# Reading the interface between a minibinder and RimM

A lone tryptophan sits near the end of our target's chain, flanked by two glutamates: a broad, greasy ring in acidic company. The target is ribosome maturation factor RimM from Candidatus Izimaplasma, and its designed partner is a 74-residue minibinder. Every verdict on binding here, like every structure, comes from computation rather than measurement.

Target sequence: MELITIGVITNTHGLKGTLKVKSFTDFKNERYKKGNTLYIAFKDELIPVTVTKFRSVKTIEHIDFDEFTNINQVEKYKGSDLRINADQKHDLPEDEFYFDELVGMEVYTNELIGKVQSVREVPQGELLEVDTGHKKKALIPFNKHFIKEVNKQENRITLLEWEGLI

Starting binder: RRFFFFESGEDFAQLMKAREANPEDRIEIARRLIRRIRRRGPDSEDDRIFYRLAIRIIANLLRREGAALAEILQ

Here is the predicted structure of the unmutated complex.
Amino acid sequence: MELITIGVITNTHGLKGTLKVKSFTDFKNERYKKGNTLYIAFKDELIPVTVTKFRSVKTIEHIDFDEFTNINQVEKYKGSDLRINADQKHDLPEDEFYFDELVGMEVYTNELIGKVQSVREVPQGELLEVDTGHKKKALIPFNKHFIKEVNKQENRITLLEWEGLI
Amino acid sequence: RRFFFFESGEDFAQLMKAREANPEDRIEIARRLIRRIRRRGPDSEDDRIFYRLAIRIIANLLRREGAALAEILQ
């Protein structure tokens, strides 16, 4: 069973087993949906938990689980990763790439606009540096909000959102 | 080296949320995002690159709200 870390438990909240989670996922409403099974990675064990309620408070999620009714059950999980089964990605596009395989791919909107010259890593994620034939390279965020499709077989990246970036 | 397609997280999600919002909510989302980015400060060249990119995206989103854009960027 392949697991993906989607957050880290930072603290408890209240006396009934609510956990504060700093989330790493964009898909909070899907990942923390009532009834969804998550796993707390505690020491060498994976503790299955079922979401009953979540709410966002500023940058932190407050999540209730069916398995917990008391703070004493959950205090030990401070600092633990919160993980989800990879099968629950809801058929997202392929999400694992090597930098080297992206370089040289053709970049399209409704037509060919250039080629990926390099990939720049910034704290917020990856940016494609696209050579469009102009002096300045275009910077395209490499994530689901800006990329419609990556087709390795066709050596092609199709943009979803490009206004103001090209 | 490998990376995962969704690492960009909250900042870009907020930008796309602003795209679909009504004008007043769009302005507020952009204001909060710029304040958050500025609070982090330009610790590196990569942070400065991201900030300039975010500004370009926000300027395009608010191209019809010039007074609000100017207020946000001051």
């Amino acid at each position: 069973m392949e697991l993906i870390t989607i957050g880290v438990i930072t603290n408890t909240h209240g006396l009934k087993g609510t956990l504060k989670v700093k989330s790493f996922t964009d898909f909070k409403n899907e990942r923390y949906k009532k009834g969804n099974t998550l796993y707390i990675a505690f020491k060498d064990e994976l503790i299955p938990v079922t979401v009953t309620k979540f709410r966002s408070v500023k940058t932190i999620e407050h999540i209730d689980f069916d398995e917990f009714t008391n703070i004493n059950q959950v205090e030990k999980y401070k600092g633990s990763d919160l993980r989800i089964n990879a099968d629950q990605k809801h058929d997202l596009p392929e999400d694992e790439f090597y930098f080297d395989e992206l370089v040289g791919m053709e970049v399209y909107t409704n037509e060919l606009i250039g080629k990926v010259q390099s990939v720049r890593e910034v704290p917020q994620g990856e940016l494609l540096e696209v050579d469009t034939g102009h002096k300045k390279k275009a910077l395209i965020p490499f994530n689901k909000h800006f990329i419609k499709e990556v087709n390795k077989q066709e050596n092609r990246i199709t943009l979803l959102e490009w206004e103001g970036l090209i | 080296r490998r990376f995962f397609f969704f690492e960009s997280g909250e900042d870009f999600a907020q930008l796309m949320k602003a795209r679909e919002a009504n004008p007043e909510d769009r302005i507020e989302i952009a204001r909060r995002l710029i304040r958050r980015i500025r609070r982090r400060g330009p610790d590196s060249e990569d942070d400065r690159i991201f900030y300039r990119l975010a500004i370009r995206i926000i300027a395009n989103l608010l191209r019809r709200e010039g007074a609000a854009l100017a207020e946000i960027l001051q």

Each trial applies one or more swaps to the parent, meaning the best design so far.

## Helix 3 and the opening strand and loop

Binder Asn60, in helix 3, rests against target Glu163. Is the N60Y variant a weaker or stronger partner? Weaker, the prediction suggests. The variant cannot be placed reliably, but an aromatic ring may simply be too bulky here.

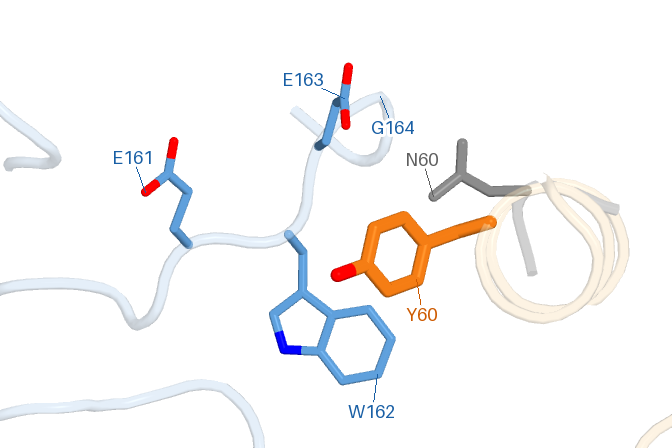
N60Y beside target Trp162 and Glu163, with the old side chain gray, the new one orange and target residues blue. In every panel, a dashed line is a polar contact in that particular model; the text goes by what most predictions agree on, which may be fewer bonds.

Binder Ala13, in helix 1, grazes target His145, while Asp46, in helix 3, forms a salt bridge with target Arg120 and touches Val122. What would you expect from A13G+D46Y? Expect weaker binding, with an uncertain arrangement. Glycine can loosen a helix and tyrosine removes a charge, so either could be responsible.

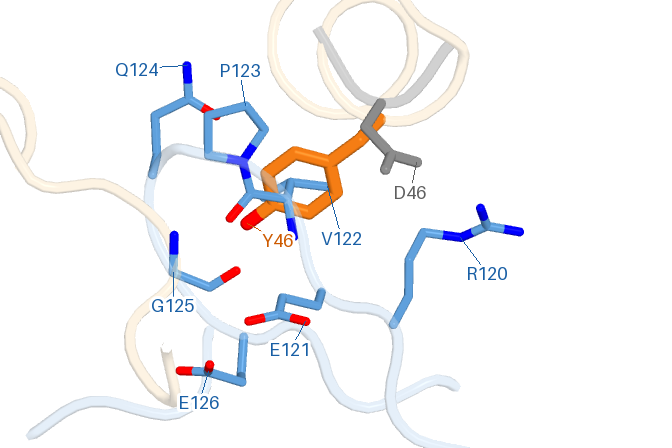
D46Y, laid onto the parent's pose, near target Arg120 and Val122.

Binder Glu7, in the loop after strand 1, has no steady partner; Phe50, in helix 3, leans on target Gln124. Would E7I+F50Y bind more weakly than the parent, or more strongly? More weakly, by prediction. No dependable contacts emerge to tell us which swap matters.

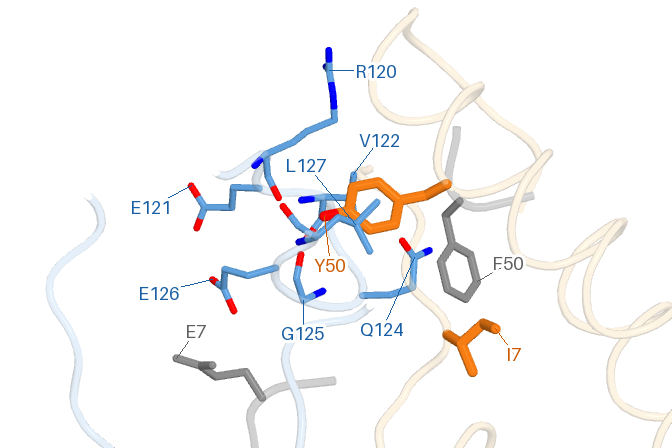
E7I+F50Y, laid onto the parent's pose, with target Gln124 and Glu126.

Next to that unpaired Glu7, binder Ser8 brushes target Gln124 and Asn143. How would E7R+S8D change engagement? It leaves predicted engagement about unchanged, and the parent stays. The binder shifts: Arg7 pairs with target Glu126, Asp8 hydrogen-bonds to target His145, and the chain's first residues find new contacts. Binder Arg19, however, loses its salt bridge to target Glu161, so gains and losses may cancel.

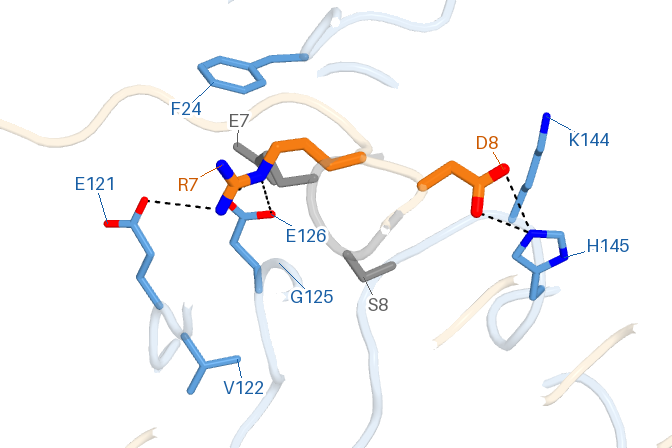
E7R+S8D near target Glu126 and His145, with the parent laid onto the new pose.

Binder Ile57, in helix 3, nestles against target Phe146 and Leu165. Is I57M a stronger binder than the parent? No, it is predicted to be weaker, and its placement is unclear. This hydrophobic patch may prefer a compact, branched side chain to flexible methionine.

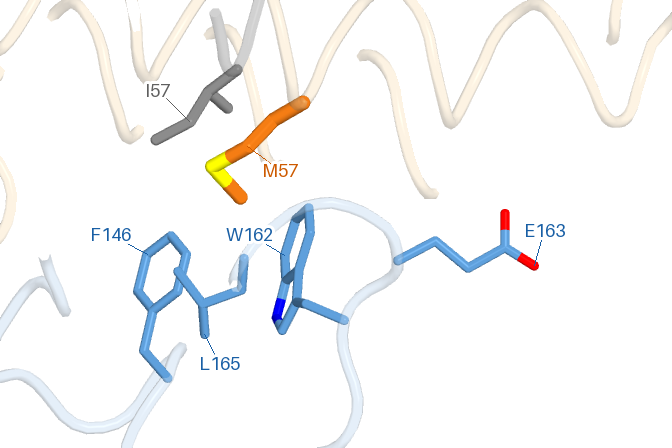
I57M beside target Phe146, Trp162 and Leu165.

Binder Phe3, in strand 1, touches target Phe97, while Ala59, in helix 3, makes no lasting target contact. Is F3Y+A59G a weaker or stronger partner? Weaker, it appears from the modelling, which yields no trustworthy complex. Glycine might destabilize the helix, but we cannot separate the two effects.

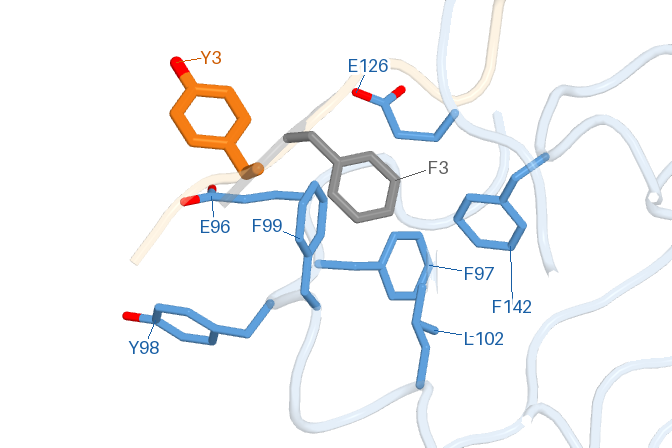
F3Y, laid onto the parent's pose, near target Phe97, Tyr98 and Phe99.

Binder Arg2, also in strand 1, lies against target Glu96 and forms a salt bridge with it. What would you expect from R2W? Expect weaker binding. Where the tryptophan settles is uncertain, but it cannot supply the positive charge that probably helps hold this strand.

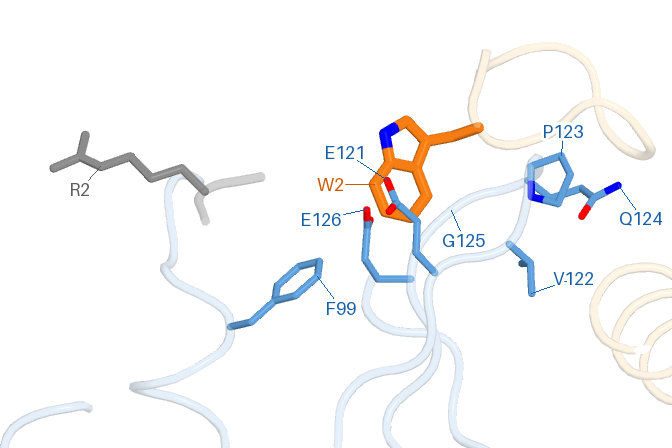
R2W, laid onto the parent's pose, with target Phe99, Glu121 and Glu126.

Return to binder Asp46, beside target Arg120 and Val122. Would D46Y alone bind more weakly or more strongly? More weakly, the prediction says, again without a settled geometry. This swap therefore hurts without A13G, plausibly by removing the salt bridge to Arg120.

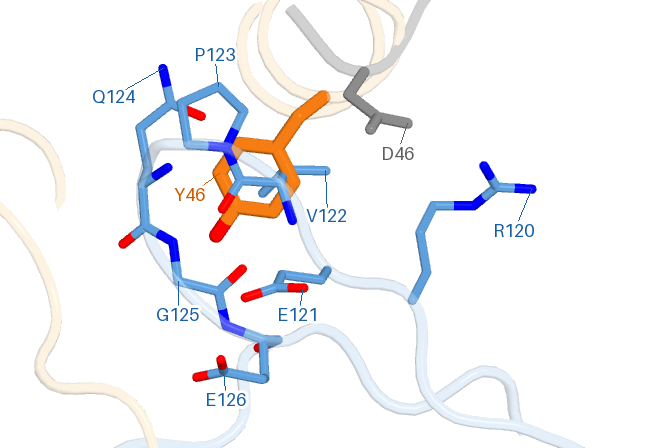
D46Y alone, laid onto the parent's pose, near target Arg120 and Val122.

The ring of binder Phe50 lies against target Gln124. How would F50Q change engagement? It weakens modelled engagement and leaves the contacts unresolved. Two glutamines could hydrogen-bond in principle, but the target's may be better served by a flat, nonpolar face.

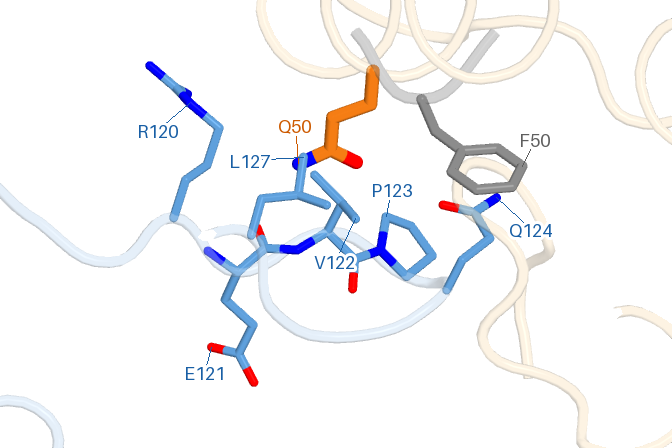
F50Q, laid onto the parent's pose, near target Gln124 and Leu127.

## Helix 1 and the far end of helix 3

Binder Phe3 meets target Phe97, and Arg19, in helix 1, pairs with target Glu161. Is F3E+R19N a stronger binder than the parent? No, it is computed to be weaker, with no reliable placement. Putting charge by an aromatic patch and removing a salt bridge are both plausible costs.

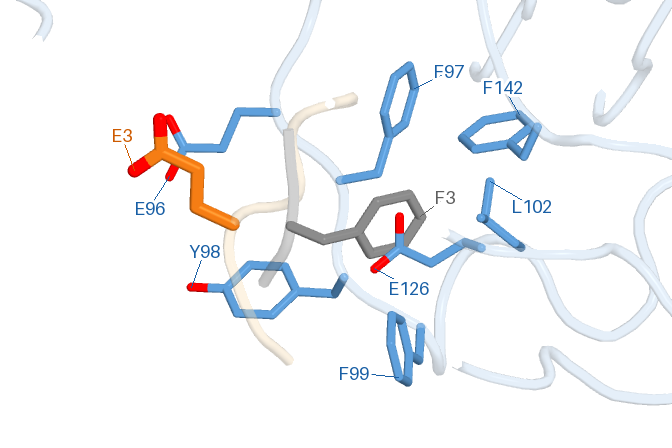
F3E, laid onto the parent's pose, near target Phe97 and Phe99.

Binder Glu10, early in helix 1, has no regular contact with the target. Is E10R a weaker or stronger partner? Weaker, according to the prediction. The complex becomes uncertain, and the contacts do not explain why.

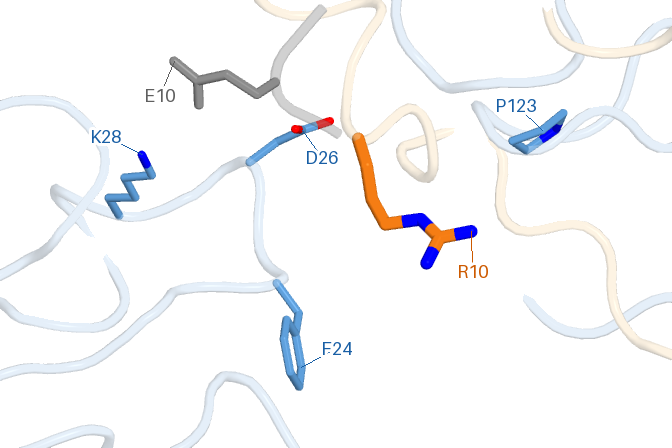
E10R, laid onto the parent's pose, with target Asp26 and Lys28.

Back in helix 3, binder Asn60 still rests on target Glu163. What would you expect from N60A? Expect stronger binding, probably; this becomes the parent. Ala60 keeps the Glu163 contact. Elsewhere, binder Leu15 and Met16 reach target Trp162, our lone tryptophan, and binder Glu7 meets target Phe27, although Arg19 lets go of target Glu161. Alanine favors helices, and its small size may allow closer seating, which also fits the result with tyrosine.

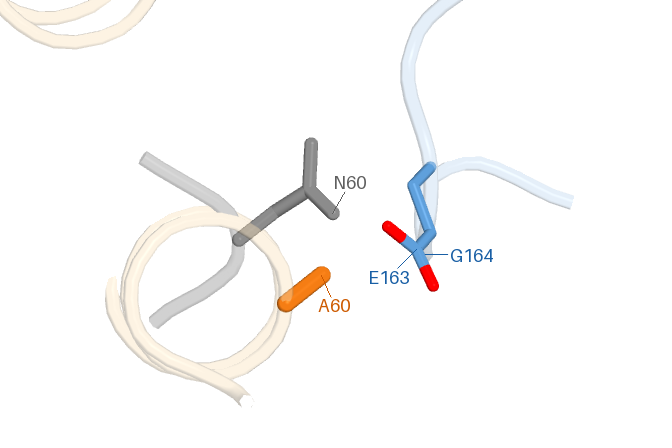
N60A beside target Glu163 and Gly164.

In this parent, binder Ser8 hydrogen-bonds to target Asp26 and touches Asn143, while Arg63, in the loop after helix 3, forms a salt bridge with target Glu163. Would S8N+R63F bind more weakly or more strongly? More weakly, by prediction, with no clear arrangement. The lost charge pair or a crowded loop could account for it.

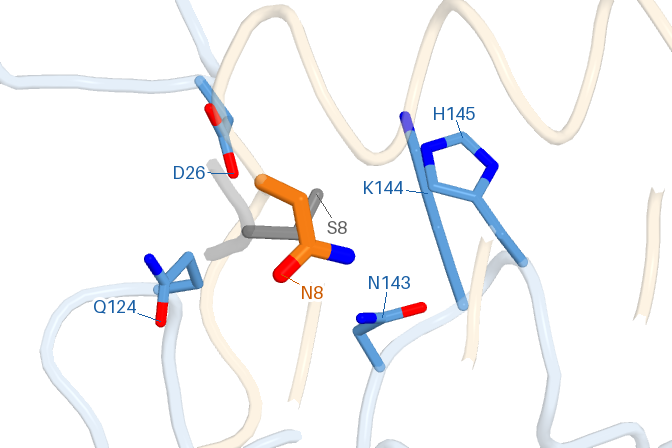
S8N, laid onto the parent's pose, near target Asp26 and Asn143.

Binder Met16, in helix 1, contacts target His145 and Trp162. How would M16A change engagement? It strengthens predicted engagement, and we carry it forward. Alanine touches both residues too, suggesting that a methyl group suffices and spares the cost of ordering a long, flexible chain.

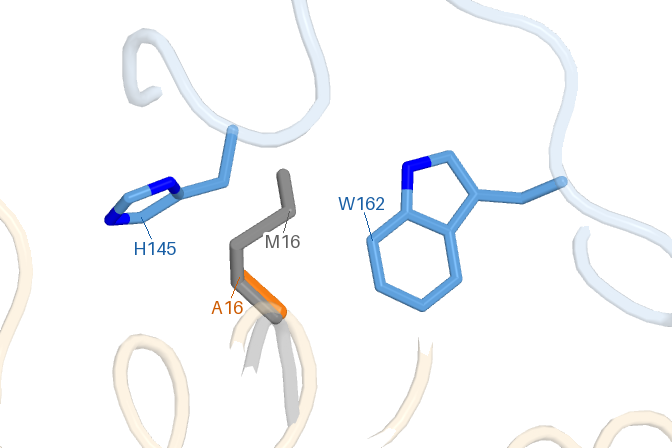
M16A beside target His145 and Trp162, with the parent laid onto the new pose.

Now binder Ala16 sits against target His145 and Trp162, and Phe50 against target Gln124. Is A16T+F50Y a stronger binder than the parent? No, it is predicted to be far weaker. Thr16 hydrogen-bonds to His145 but no longer rests on Trp162. Tyr50 stays on Gln124, which gains a hydrogen bond from binder Asp47 while losing binder Asp11 and Phe12. The new polar bonds may not repay the lost packing, though neither swap can be blamed alone.

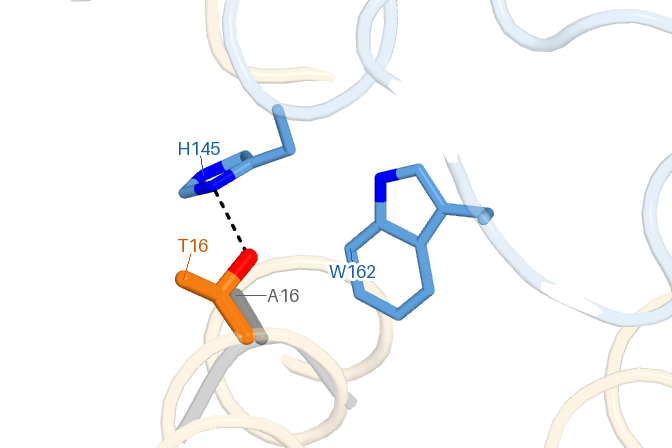
A16T beside target His145 and Trp162, with the parent laid onto the new pose.

## The strand edge and the loop around target Gln124

Binder Phe3 currently leans on target Tyr98, while Phe5, just past strand 1, only skims target Phe27, Asp95 and Glu96. Is F3Y+F5L a weaker or stronger partner? Stronger, it appears from the modelling, and both swaps join the parent.

The binder repositions, with Tyr3 and Leu5 making backbone hydrogen bonds to the backbones of target Phe97 and Asp95, respectively. Tyr3 lies among target Phe99, Leu102, Val119, Glu126 and Phe142 and hydrogen-bonds to Glu121. Leu5 tucks against target Phe142, Asn143, Lys144 and Ile147. Tyrosine plausibly suits a greasy pocket with an acidic rim, and leucine may fit where a ring could not. Yet F3Y lost ground when paired with A59G, so we can credit only the combination.

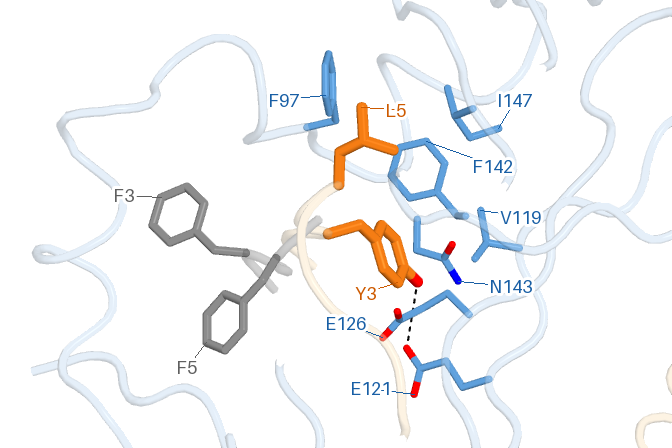
F3Y+F5L among target Phe97, Glu121, Phe142 and Ile147, with the parent laid onto the new pose.

Binder Gly9, in the loop before helix 1, only just reaches target Gln124, and Asp11, in that helix, rests against it. What would you expect from G9S+D11E? Expect stronger binding; both swaps are kept. Ser9 touches Gln124 and hydrogen-bonds to its backbone, Glu11 keeps its own contact there, and binder Arg63 settles against target Glu163. Serine may steady the loop and glutamate the helix, but their shares are unknown.

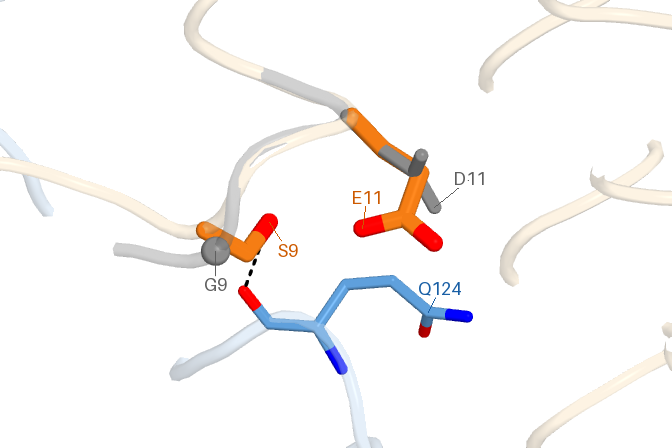
G9S+D11E beside target Gln124, with the parent laid onto the new pose.

Binder Phe50 also presses on target Gln124. Would F50D bind more weakly than the parent, or more strongly? Far more weakly, the prediction says, and no credible placement is found. Aspartate replaces a broad nonpolar surface with a small charged group that is probably costly to bury.

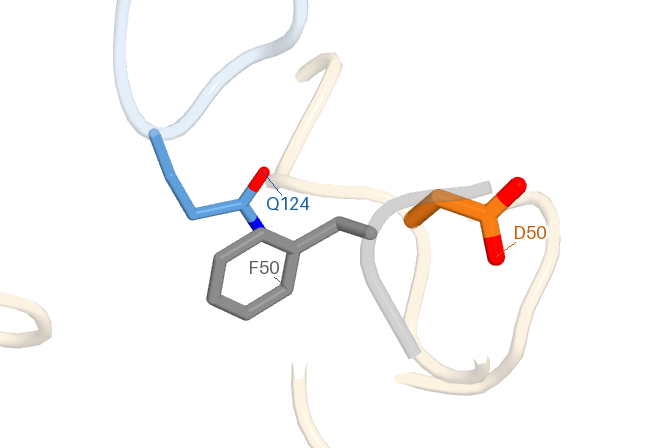
F50D, laid onto the parent's pose, beside target Gln124.

## The whole interface

The best design carries F3Y+F5L+G9S+D11E+M16A+N60A. It is predicted to bind far better than the starting binder, and its interface is modelled with confidence.

Final binder: RRYFLFESSEEFAQLAKAREANPEDRIEIARRLIRRIRRRGPDSEDDRIFYRLAIRIIAALLRREGAALAEILQ

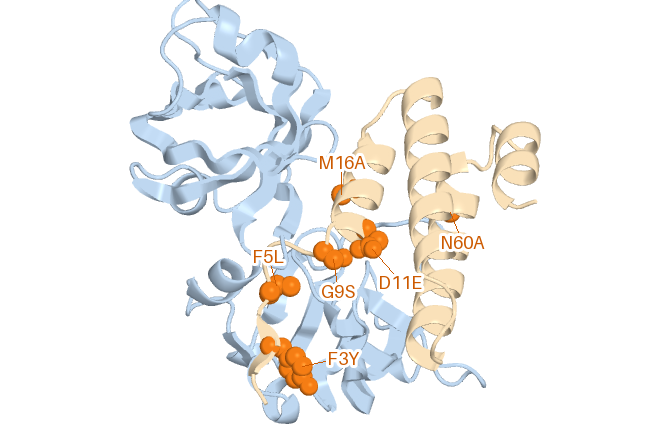
The final complex, with the target pale blue, the binder pale orange and side chains that differ from the start as orange spheres.

So what does this target want? At the binder's opening strand, the predictions favor backbone pairing with target Asp95, Phe97 and Phe99, with Tyr3 and Leu5 together filling the surface around target Phe142. They also favor complementary charges: binder Arg2 opposite target Glu96, and binder Asp46 opposite target Arg120.

Along the helices, binder Phe12, Leu53 and Ile57 cover the modelled hydrophobic patch formed by target Leu127, Pro141, Phe146 and Leu165, though only Ile57 was varied. The predictions prefer small alanines at binder positions 16 and 60, facing target His145 and Glu163. Around target Gln124, they favor phenylalanine at position 50 and the pairing of Ser9 with Glu11.

They argue against bulk at binder position 60, methionine at 57, arginine at 10, polar replacements at 50, and trading salt bridges for aromatic rings. They also suggest that an added hydrogen bond is no guarantee of improvement when packing is lost along with it.